# Substitutions in a minibinder directed at a bacterial superoxide dismutase

The target is a bacterial superoxide dismutase.

Target sequence: MYRVIEMYGDYEPWWFIEGWEEDVIMSQSFDKYYDALKYYKSCWFELEKKNPLYKSRSDLMTIFWDPADKRWCDECDEYLQQYHSLALLQDEQVIPDEKLRPGYEKQTGQEKHRSCRMKWR

Starting minibinder sequence: SKKKARKAIVLMLKVMPSYAAEAIIDYLLLIAKGEMTPKQALAQLEKELADLSEEDKQDLRMIMKLVEENGIPEQQVKNFANGLKGQ

This is the structural model for those sequences.
């Protein structure tokens, strides 16, 4: 079982912070890997058109962002960068090593800035 | 909440030097397995990471406090390690 998901929030998808499923805004399931991969690539190009920056990994996870898309965080006392994220999962996990796609390892721009010190504690 | 604590931990790990974040994650795995307490881990990490800025040392202490208060599942620690590879 393969699933392509889009997420939206404060975090890159590869952290898999407990409850990450709540950030999923689109999901499509597939029986066949290549059908899932085809859909992943289709979504990827659509998100690239809408966002000036991306970081794509060989394990079929990508973040897309616009530097202007920030949300105030009261506990951080600063603005946090928002990410649209795309992932292809096998059995709800990162694809196995034999399915890695090195040609998908690419990015635009610089890494995100340091964002938050925990003022609420 | 546990979710909020883990989000805070990710944010602090993202801004630390990679060697420090890696060391912290190694000790978090021991804590998650029940092989070490957060207090024991903090004592060791303060020795190993003595060269951190005071700001990063405060983050280290906060990470351990959040783990002590909320726990941390072994799978979440493994996910943090995977996320750090994407940095």
């Amino acid at each position: 079982m393969y699933r392509v998901i889009e997420m939206y929030g404060d975090y890159e998808p590869w952290w898999f912070i407990e409850g990450w499923e709540e950030d999923v805004i689109m999901s499509q399931s597939f029986d066949k890997y290549y059908d899932a991969l085809k859909y992943y690539k289709s979504c990827w190009f659509e998100l690239e058109k809408k966002n000036p920056l991306y970081k794509s990994r060989s394990d079929l996870m990508t973040i897309f962002w616009d530097p202007a898309d920030k949300r105030w965080c009261d506990e951080c006392d600063e603005y946090l960068q928002q990410y649209h994220s795309l992932a292809l999962l096998q059995d709800e996990q990162v694809i196995p090593d034999e399915k890695l796609r090195p040609g998908y390892e690419k990015q635009t721009g610089q890494e995100k800035h340091r964002s938050c010190r925990m003022k609420w504690r | 909440s546990k979710k909020k604590a883990r989000k805070a931990i990710v944010l602090m790990l993202k801004v630390m030097p990679s060697y420090a974040a890696e060391a912290i994650i190694d000790y978090l795995l021991l804590i998650a397995k029940g092989e070490m307490t957060p207090k024991q881990a903090l004592a060791q990490l303060e020795k190993e990471l003595a060269d951190l800025s005071e700001e990063d040392k405060q983050d280290l202490r906060m990470i351990m406090k959040l783990v002590e208060e909320n726990g941390i599942p072994e799978q979440q620690v493994k996910n943090f390690a995977n996320g750090l590879k994407g940095q």

All structures and binding changes described here are computational predictions, not experimental observations.

## A8T

A8T leaves predicted binding essentially unchanged. In the binder's first helix, A8 rests against target M118, whereas threonine finds no consistent partner. Binder L11 and L84 gain packing on target L80 and W15, respectively. Either the M118 contact matters little or these gains offset its loss. The starting design remains the baseline.

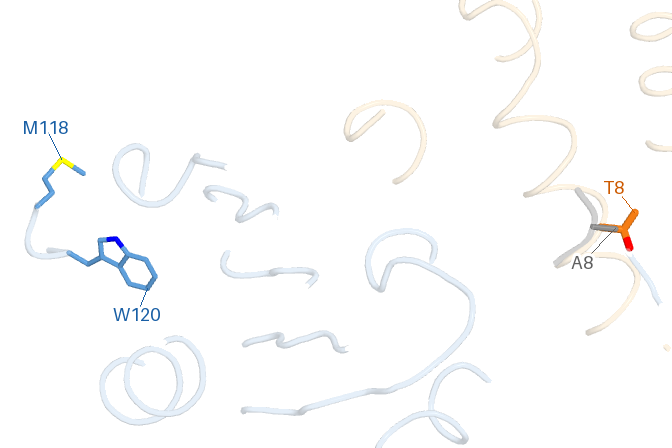
A8T beside target M118 and W120, with the old side chain in gray, the new one in orange and target residues in blue. The close-ups each come from a single predicted structure, whose polar contacts are dashed; the description keeps to bonds found in a majority of the models.

## F80M

The F80M mutant ranks about level with the baseline and is not retained. Both side chains, in the binder's fifth helix, only graze target W15, so the aromatic ring appears dispensable in this setting. Binder L84 gains packing on W15, while packing on target M118, Y11 and R117 is lost elsewhere.

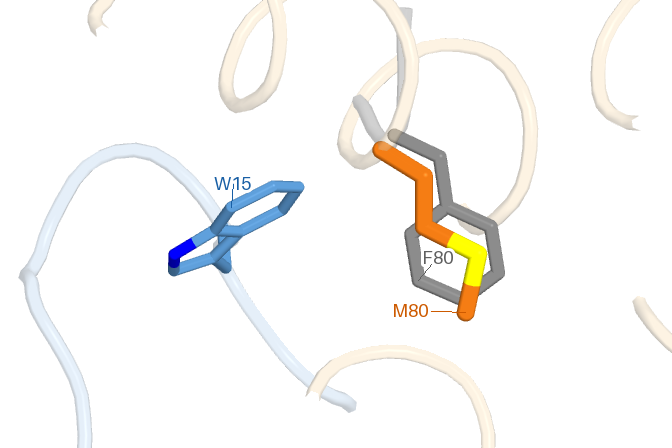
F80M beside target W15.

## K65R

K65R makes no appreciable difference to predicted binding, and the baseline stands. The lysine, in the binder's fourth helix, has no persistent contact with the target, and arginine merely brushes target R121. Conserving the charge at such a peripheral site probably changes little.

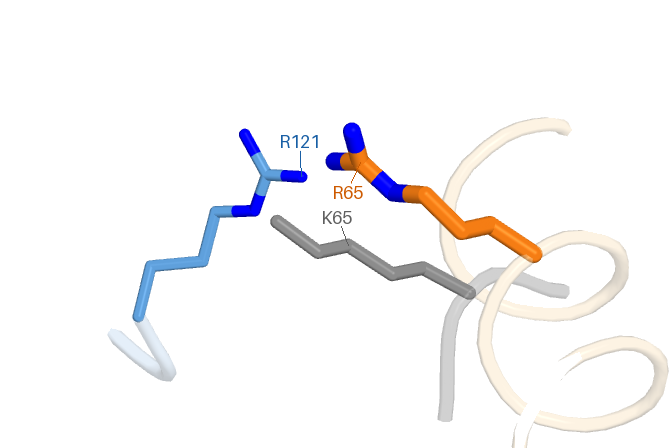
K65R beside target R121.

## L11M

Predicted binding is about the same with L11M, which is set aside. Methionine lies against target Y11 just as leucine does, suggesting that these similarly sized hydrophobic residues are interchangeable here in the first helix. Binder A8 loses its contact with target M118, and binder N82 its hydrogen bond to the backbone of target W14, without evident cost.

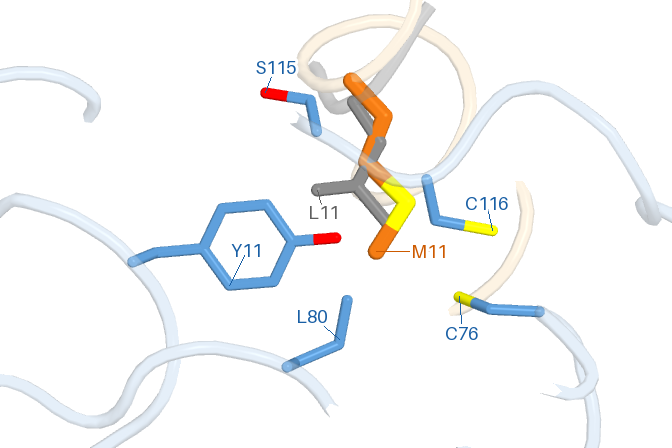
L11M with target Y11, C76, L80, S115 and C116.

## K4A

K4A ranks alongside the baseline and does not replace it. Binder K4, in the first helix, lies against target E75 and W120, which the short alanine scarcely reaches. The A8 contact with target M118 also lapses. The lysine's packing therefore seems to contribute little in the starting design.

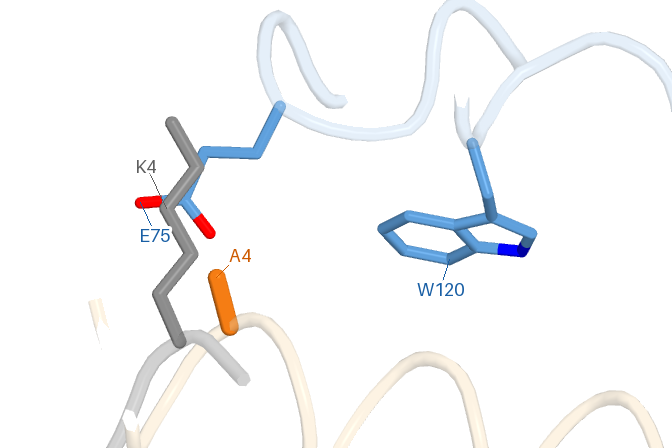
K4A beside target E75 and W120.

## Q76F

Q76F is a poorer predicted binder and is discarded. Binder Q76, in the fifth helix, hydrogen-bonds to the backbone of target W15, F16 and E18 and packs against I17. The mutant cannot be placed on the target with confidence, so its contacts are unknown. A plausible explanation is that this exposed backbone needs a polar partner, a role that phenylalanine's ring cannot fill.

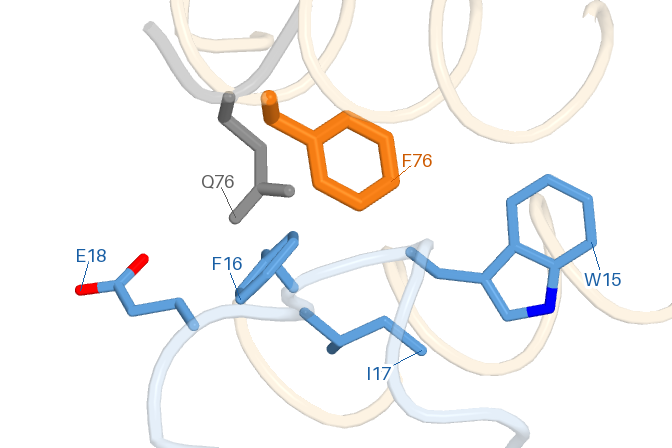
Q76F with target W15, F16, I17 and E18.

## L11R

L11R improves predicted binding and becomes the baseline. Where leucine packs on target Y11, arginine forms a salt bridge with target E78. Binder L84 also settles against target W15, while binder A8 and E55 release target M118 and R117. Since methionine brings no gain at this position, the benefit probably comes from placing a long, positively charged side chain near an acidic part of the target.

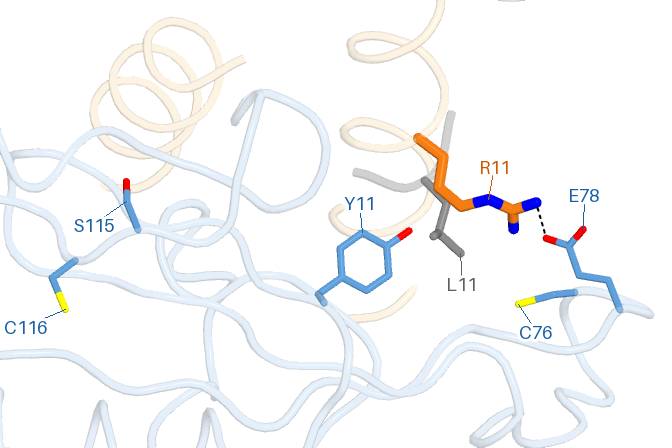
L11R with target Y11, C76, E78, S115 and C116.

## K3F+I63M

K3F+I63M is predicted to destabilize the complex, so L11R alone is kept. In the first helix, phenylalanine trades the salt bridge between binder K3 and target E22 for packing on target E18. Binder K7 also loses a salt bridge that it makes with target D10 in the baseline. Position 63, in the fourth helix, makes no lasting target contact with either residue. Lost charge pairing is a reasonable explanation, although an effect of I63M on the binder's fold cannot be excluded.

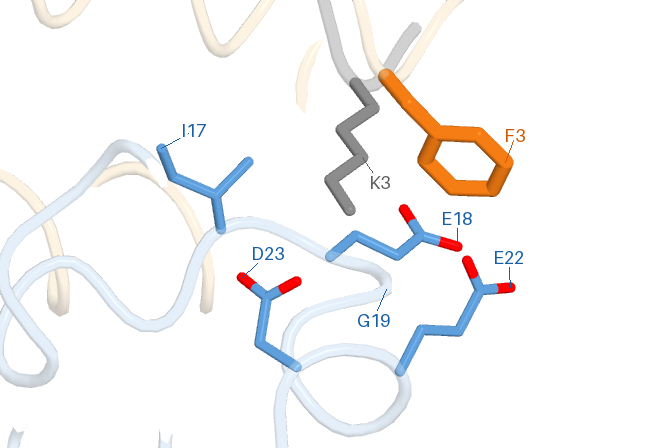
K3F with target I17, E18, G19, E22 and D23.

## R6Q

R6Q ranks higher and joins L11R in the baseline. Binder R6, in the first helix, forms a salt bridge with target E18, whereas glutamine packs against that residue and hydrogen-bonds to its backbone. In the fifth helix, Q76 loses its contacts with target I17 and E18, and N79 its hydrogen bond to the backbone of target F16. The shorter, neutral amide may fit this loop more closely, enough to outweigh the lost charge pair.

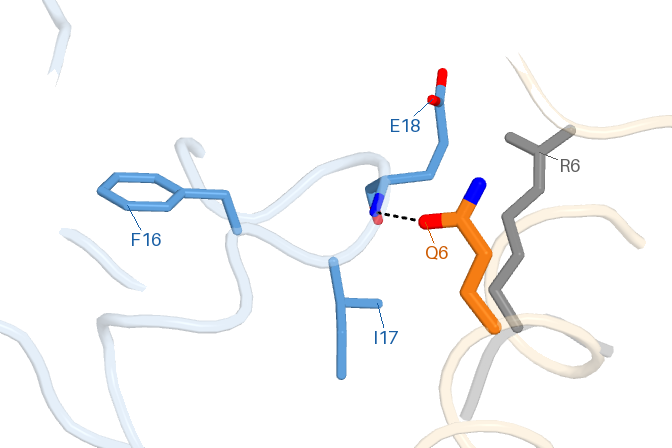
R6Q with target F16, I17 and E18.

## R11L+L84I

Predicted binding is reduced by R11L+L84I, and neither substitution is retained. Binder R11 packs on target Y11 in the current baseline, as does the restored leucine. In the fifth helix, isoleucine likewise preserves the contact of L84 with target W15. Binder K7, however, loses its salt bridge with target D10 and its backbone hydrogen bond to Y11. The decline agrees with the earlier advantage of arginine over leucine, though L84I may contribute.

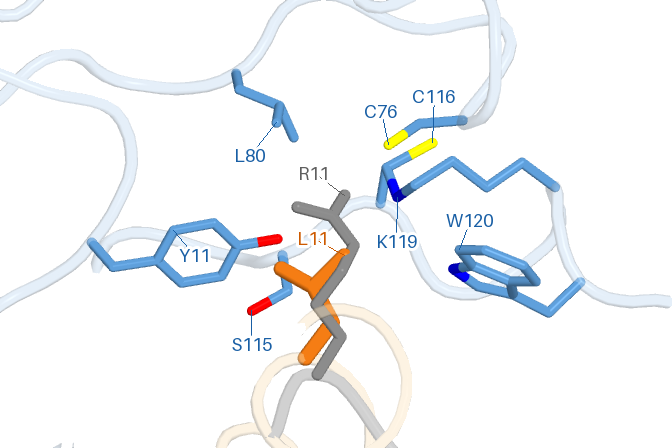
R11L with target Y11, C76, L80, S115, C116, K119 and W120.

## K4V+N79V

The K4V+N79V mutant ranks lower and is dropped. Valine at binder position 4 still touches target E75 but cannot form the salt bridge that lysine now makes with it. At position 79, valine extends the packing on target F16 to W15. Binder K2 and F80 gain contacts, but K3 loses its salt bridge with target E22, and K7 and V10 lose interactions with target Y11. The added packing may not compensate for the lost polar interactions, although the substitutions cannot be judged separately.

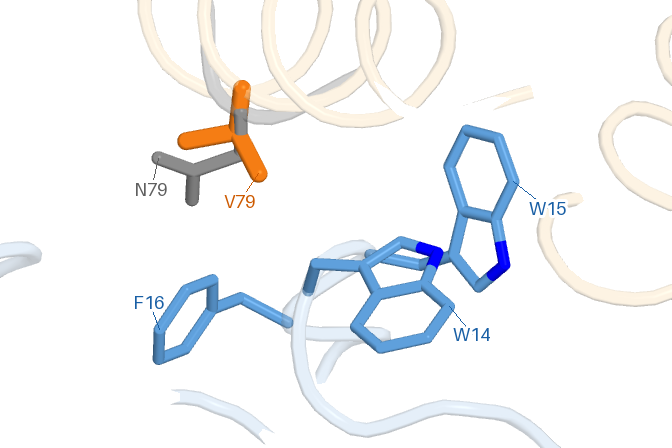
N79V with target W14, W15 and F16.

## A21Q+Q58E

A21Q+Q58E is a far better predicted binder, and both substitutions enter the baseline. Neither position, in the binder's second and fourth helices respectively, makes sustained contact with the target before or after. The first helix nevertheless engages differently: K2 packs on target E18, and K3 gains packing on target I17 and a salt bridge with D23. Meanwhile K7 loses its backbone hydrogen bond to target Y11, and V10 its packing on target Y11 and I17. An indirect effect on the binder's conformation is possible, but the contacts neither explain the size of the gain nor assign it to either substitution.

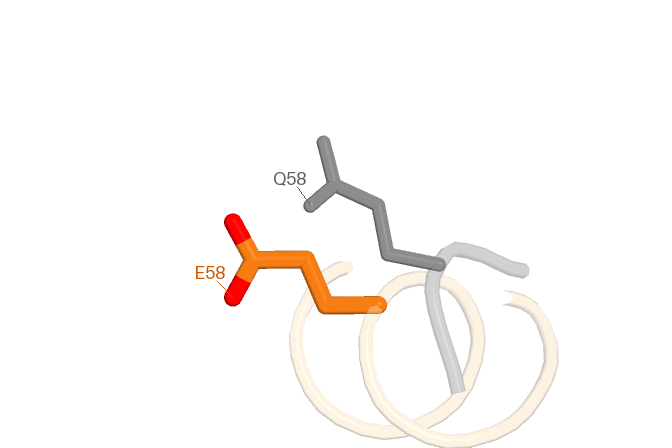
Q58E, with no target residue close enough to be drawn.

## K7R

With K7R, predicted binding is sharply reduced, and the baseline is kept. Binder K7, in the first helix, packs on target D10, Y11 and I17 and forms a salt bridge with D10. Arginine keeps that bridge and adds another to target E75, but retains packing only on Y11. Binder K3 also loses its contacts with target I17 and D23, and Q6 a hydrogen bond to target E18. The bulkier guanidinium group may disturb the seating of the helix, suggesting that charge alone is insufficient.

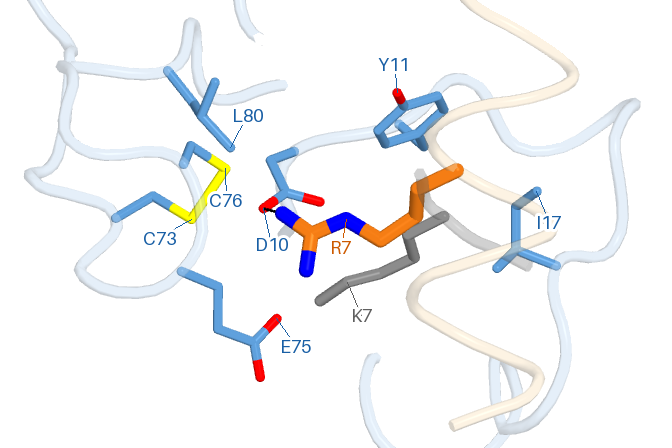
K7R with target D10, Y11, I17, C73, E75, C76 and L80.

## K7W+V10I

K7W+V10I ranks below the baseline and is not adopted. Tryptophan at binder position 7 packs on target D10, Y11, C76 and L80, giving up the I17 contact and the D10 salt bridge. Isoleucine at position 10 contacts target W15 as valine does, while binder R11 loses the packing it now has on target L80. The large, uncharged ring is the likelier cause, but V10I is not tested alone.

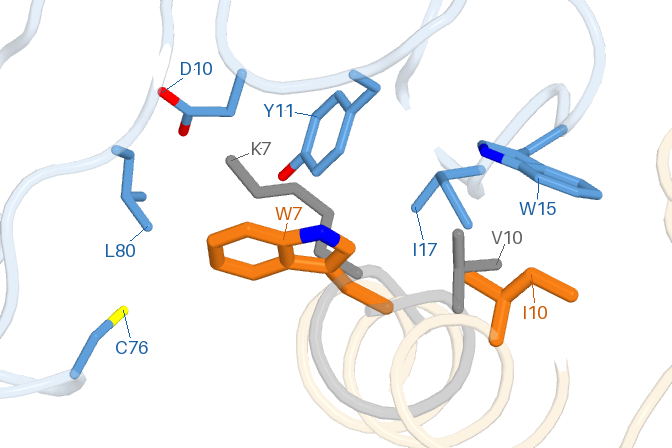
K7W+V10I with target D10, Y11, W15, I17, C76 and L80.

## K7R+N70A

The model predicts that K7R+N70A destabilizes the complex, and the baseline again stands. Arginine keeps the salt bridge with target D10 and gains a backbone hydrogen bond to Y11, but no longer packs on D10 or I17. Binder K3 and Q6 suffer the same losses as with K7R alone. The decline is smaller here, which the contacts do not clearly explain, since position 70 in the fourth helix has no stable target partner as asparagine or alanine.

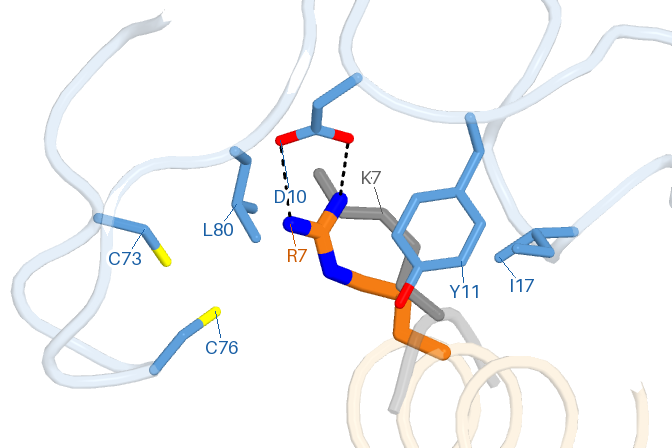
K7R with target D10, Y11, I17, C73, C76 and L80.

## R11M+G83L

R11M+G83L ranks far lower and is discarded. Methionine at binder position 11 keeps the packing on target L80 and adds Y11, but removes the charge. In the fifth helix, G83 makes a backbone hydrogen bond to target R57, which leucine exchanges for packing on target W14 and W15. Binder L13, N79 and N82 gain contacts, whereas F80 and L84 lose their packing on target I17 and W15, and Q6 a hydrogen bond to target E18. Leucine may crowd a close approach that glycine permits, and the loss of arginine probably contributes as well.

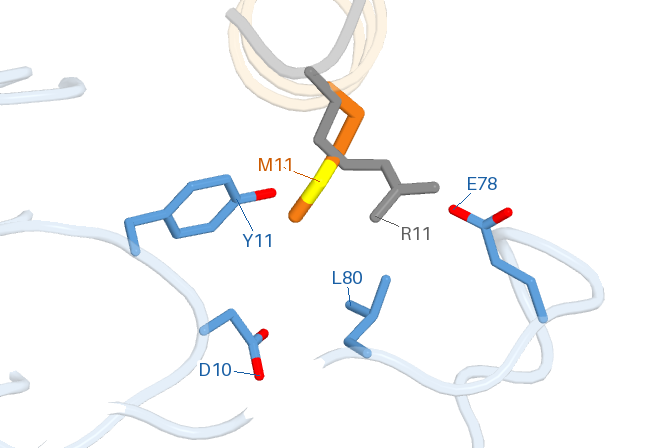
R11M with target D10, Y11, E78 and L80.

## The final design and what the target favors

The best design carries R6Q+L11R+A21Q+Q58E. It ranks far higher than the starting design, and its interface is predicted with confidence.

Final sequence: SKKKAQKAIVRMLKVMPSYAQEAIIDYLLLIAKGEMTPKQALAQLEKELADLSEEDKEDLRMIMKLVEENGIPEQQVKNFANGLKGQ

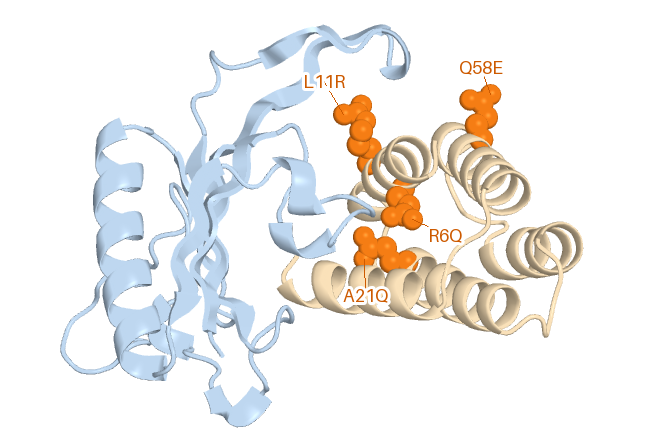
The final complex, with the target in pale blue, the binder in pale orange and side chains that differ from the start as orange spheres.

The predictions favor an interface carried by the binder's first and fifth helices. The first supplies positive side chains to the target's acidic residues: K3 pairs with E22 and D23, K4 with E75, K7 with D10, and K14 with E12. Binder position 7 favors lysine specifically, and position 11 favors arginine, although its salt bridge with target E78 does not persist. Position 6 instead prefers neutral glutamine, which hydrogen-bonds to target E18.

Target W15 forms a hydrophobic center, contacted by binder V10, K14, F80, L84 and Q87. Nearby, binder Q76 offers a polar amide to the backbone of target W15 and F16, while N82, G83 and G86 make backbone hydrogen bonds to target R57 and K55. Away from the interface, binder Q21 and E58 are favored as a pair.

The predictions argue against arginine at binder position 7 and phenylalanine at 76. Less directly, because the evidence comes from double mutants, they also discourage tryptophan at 7, loss of the K3 charge and a bulky residue at 83. Added hydrophobic packing is not generally rewarded when it displaces a salt bridge or hydrogen bond.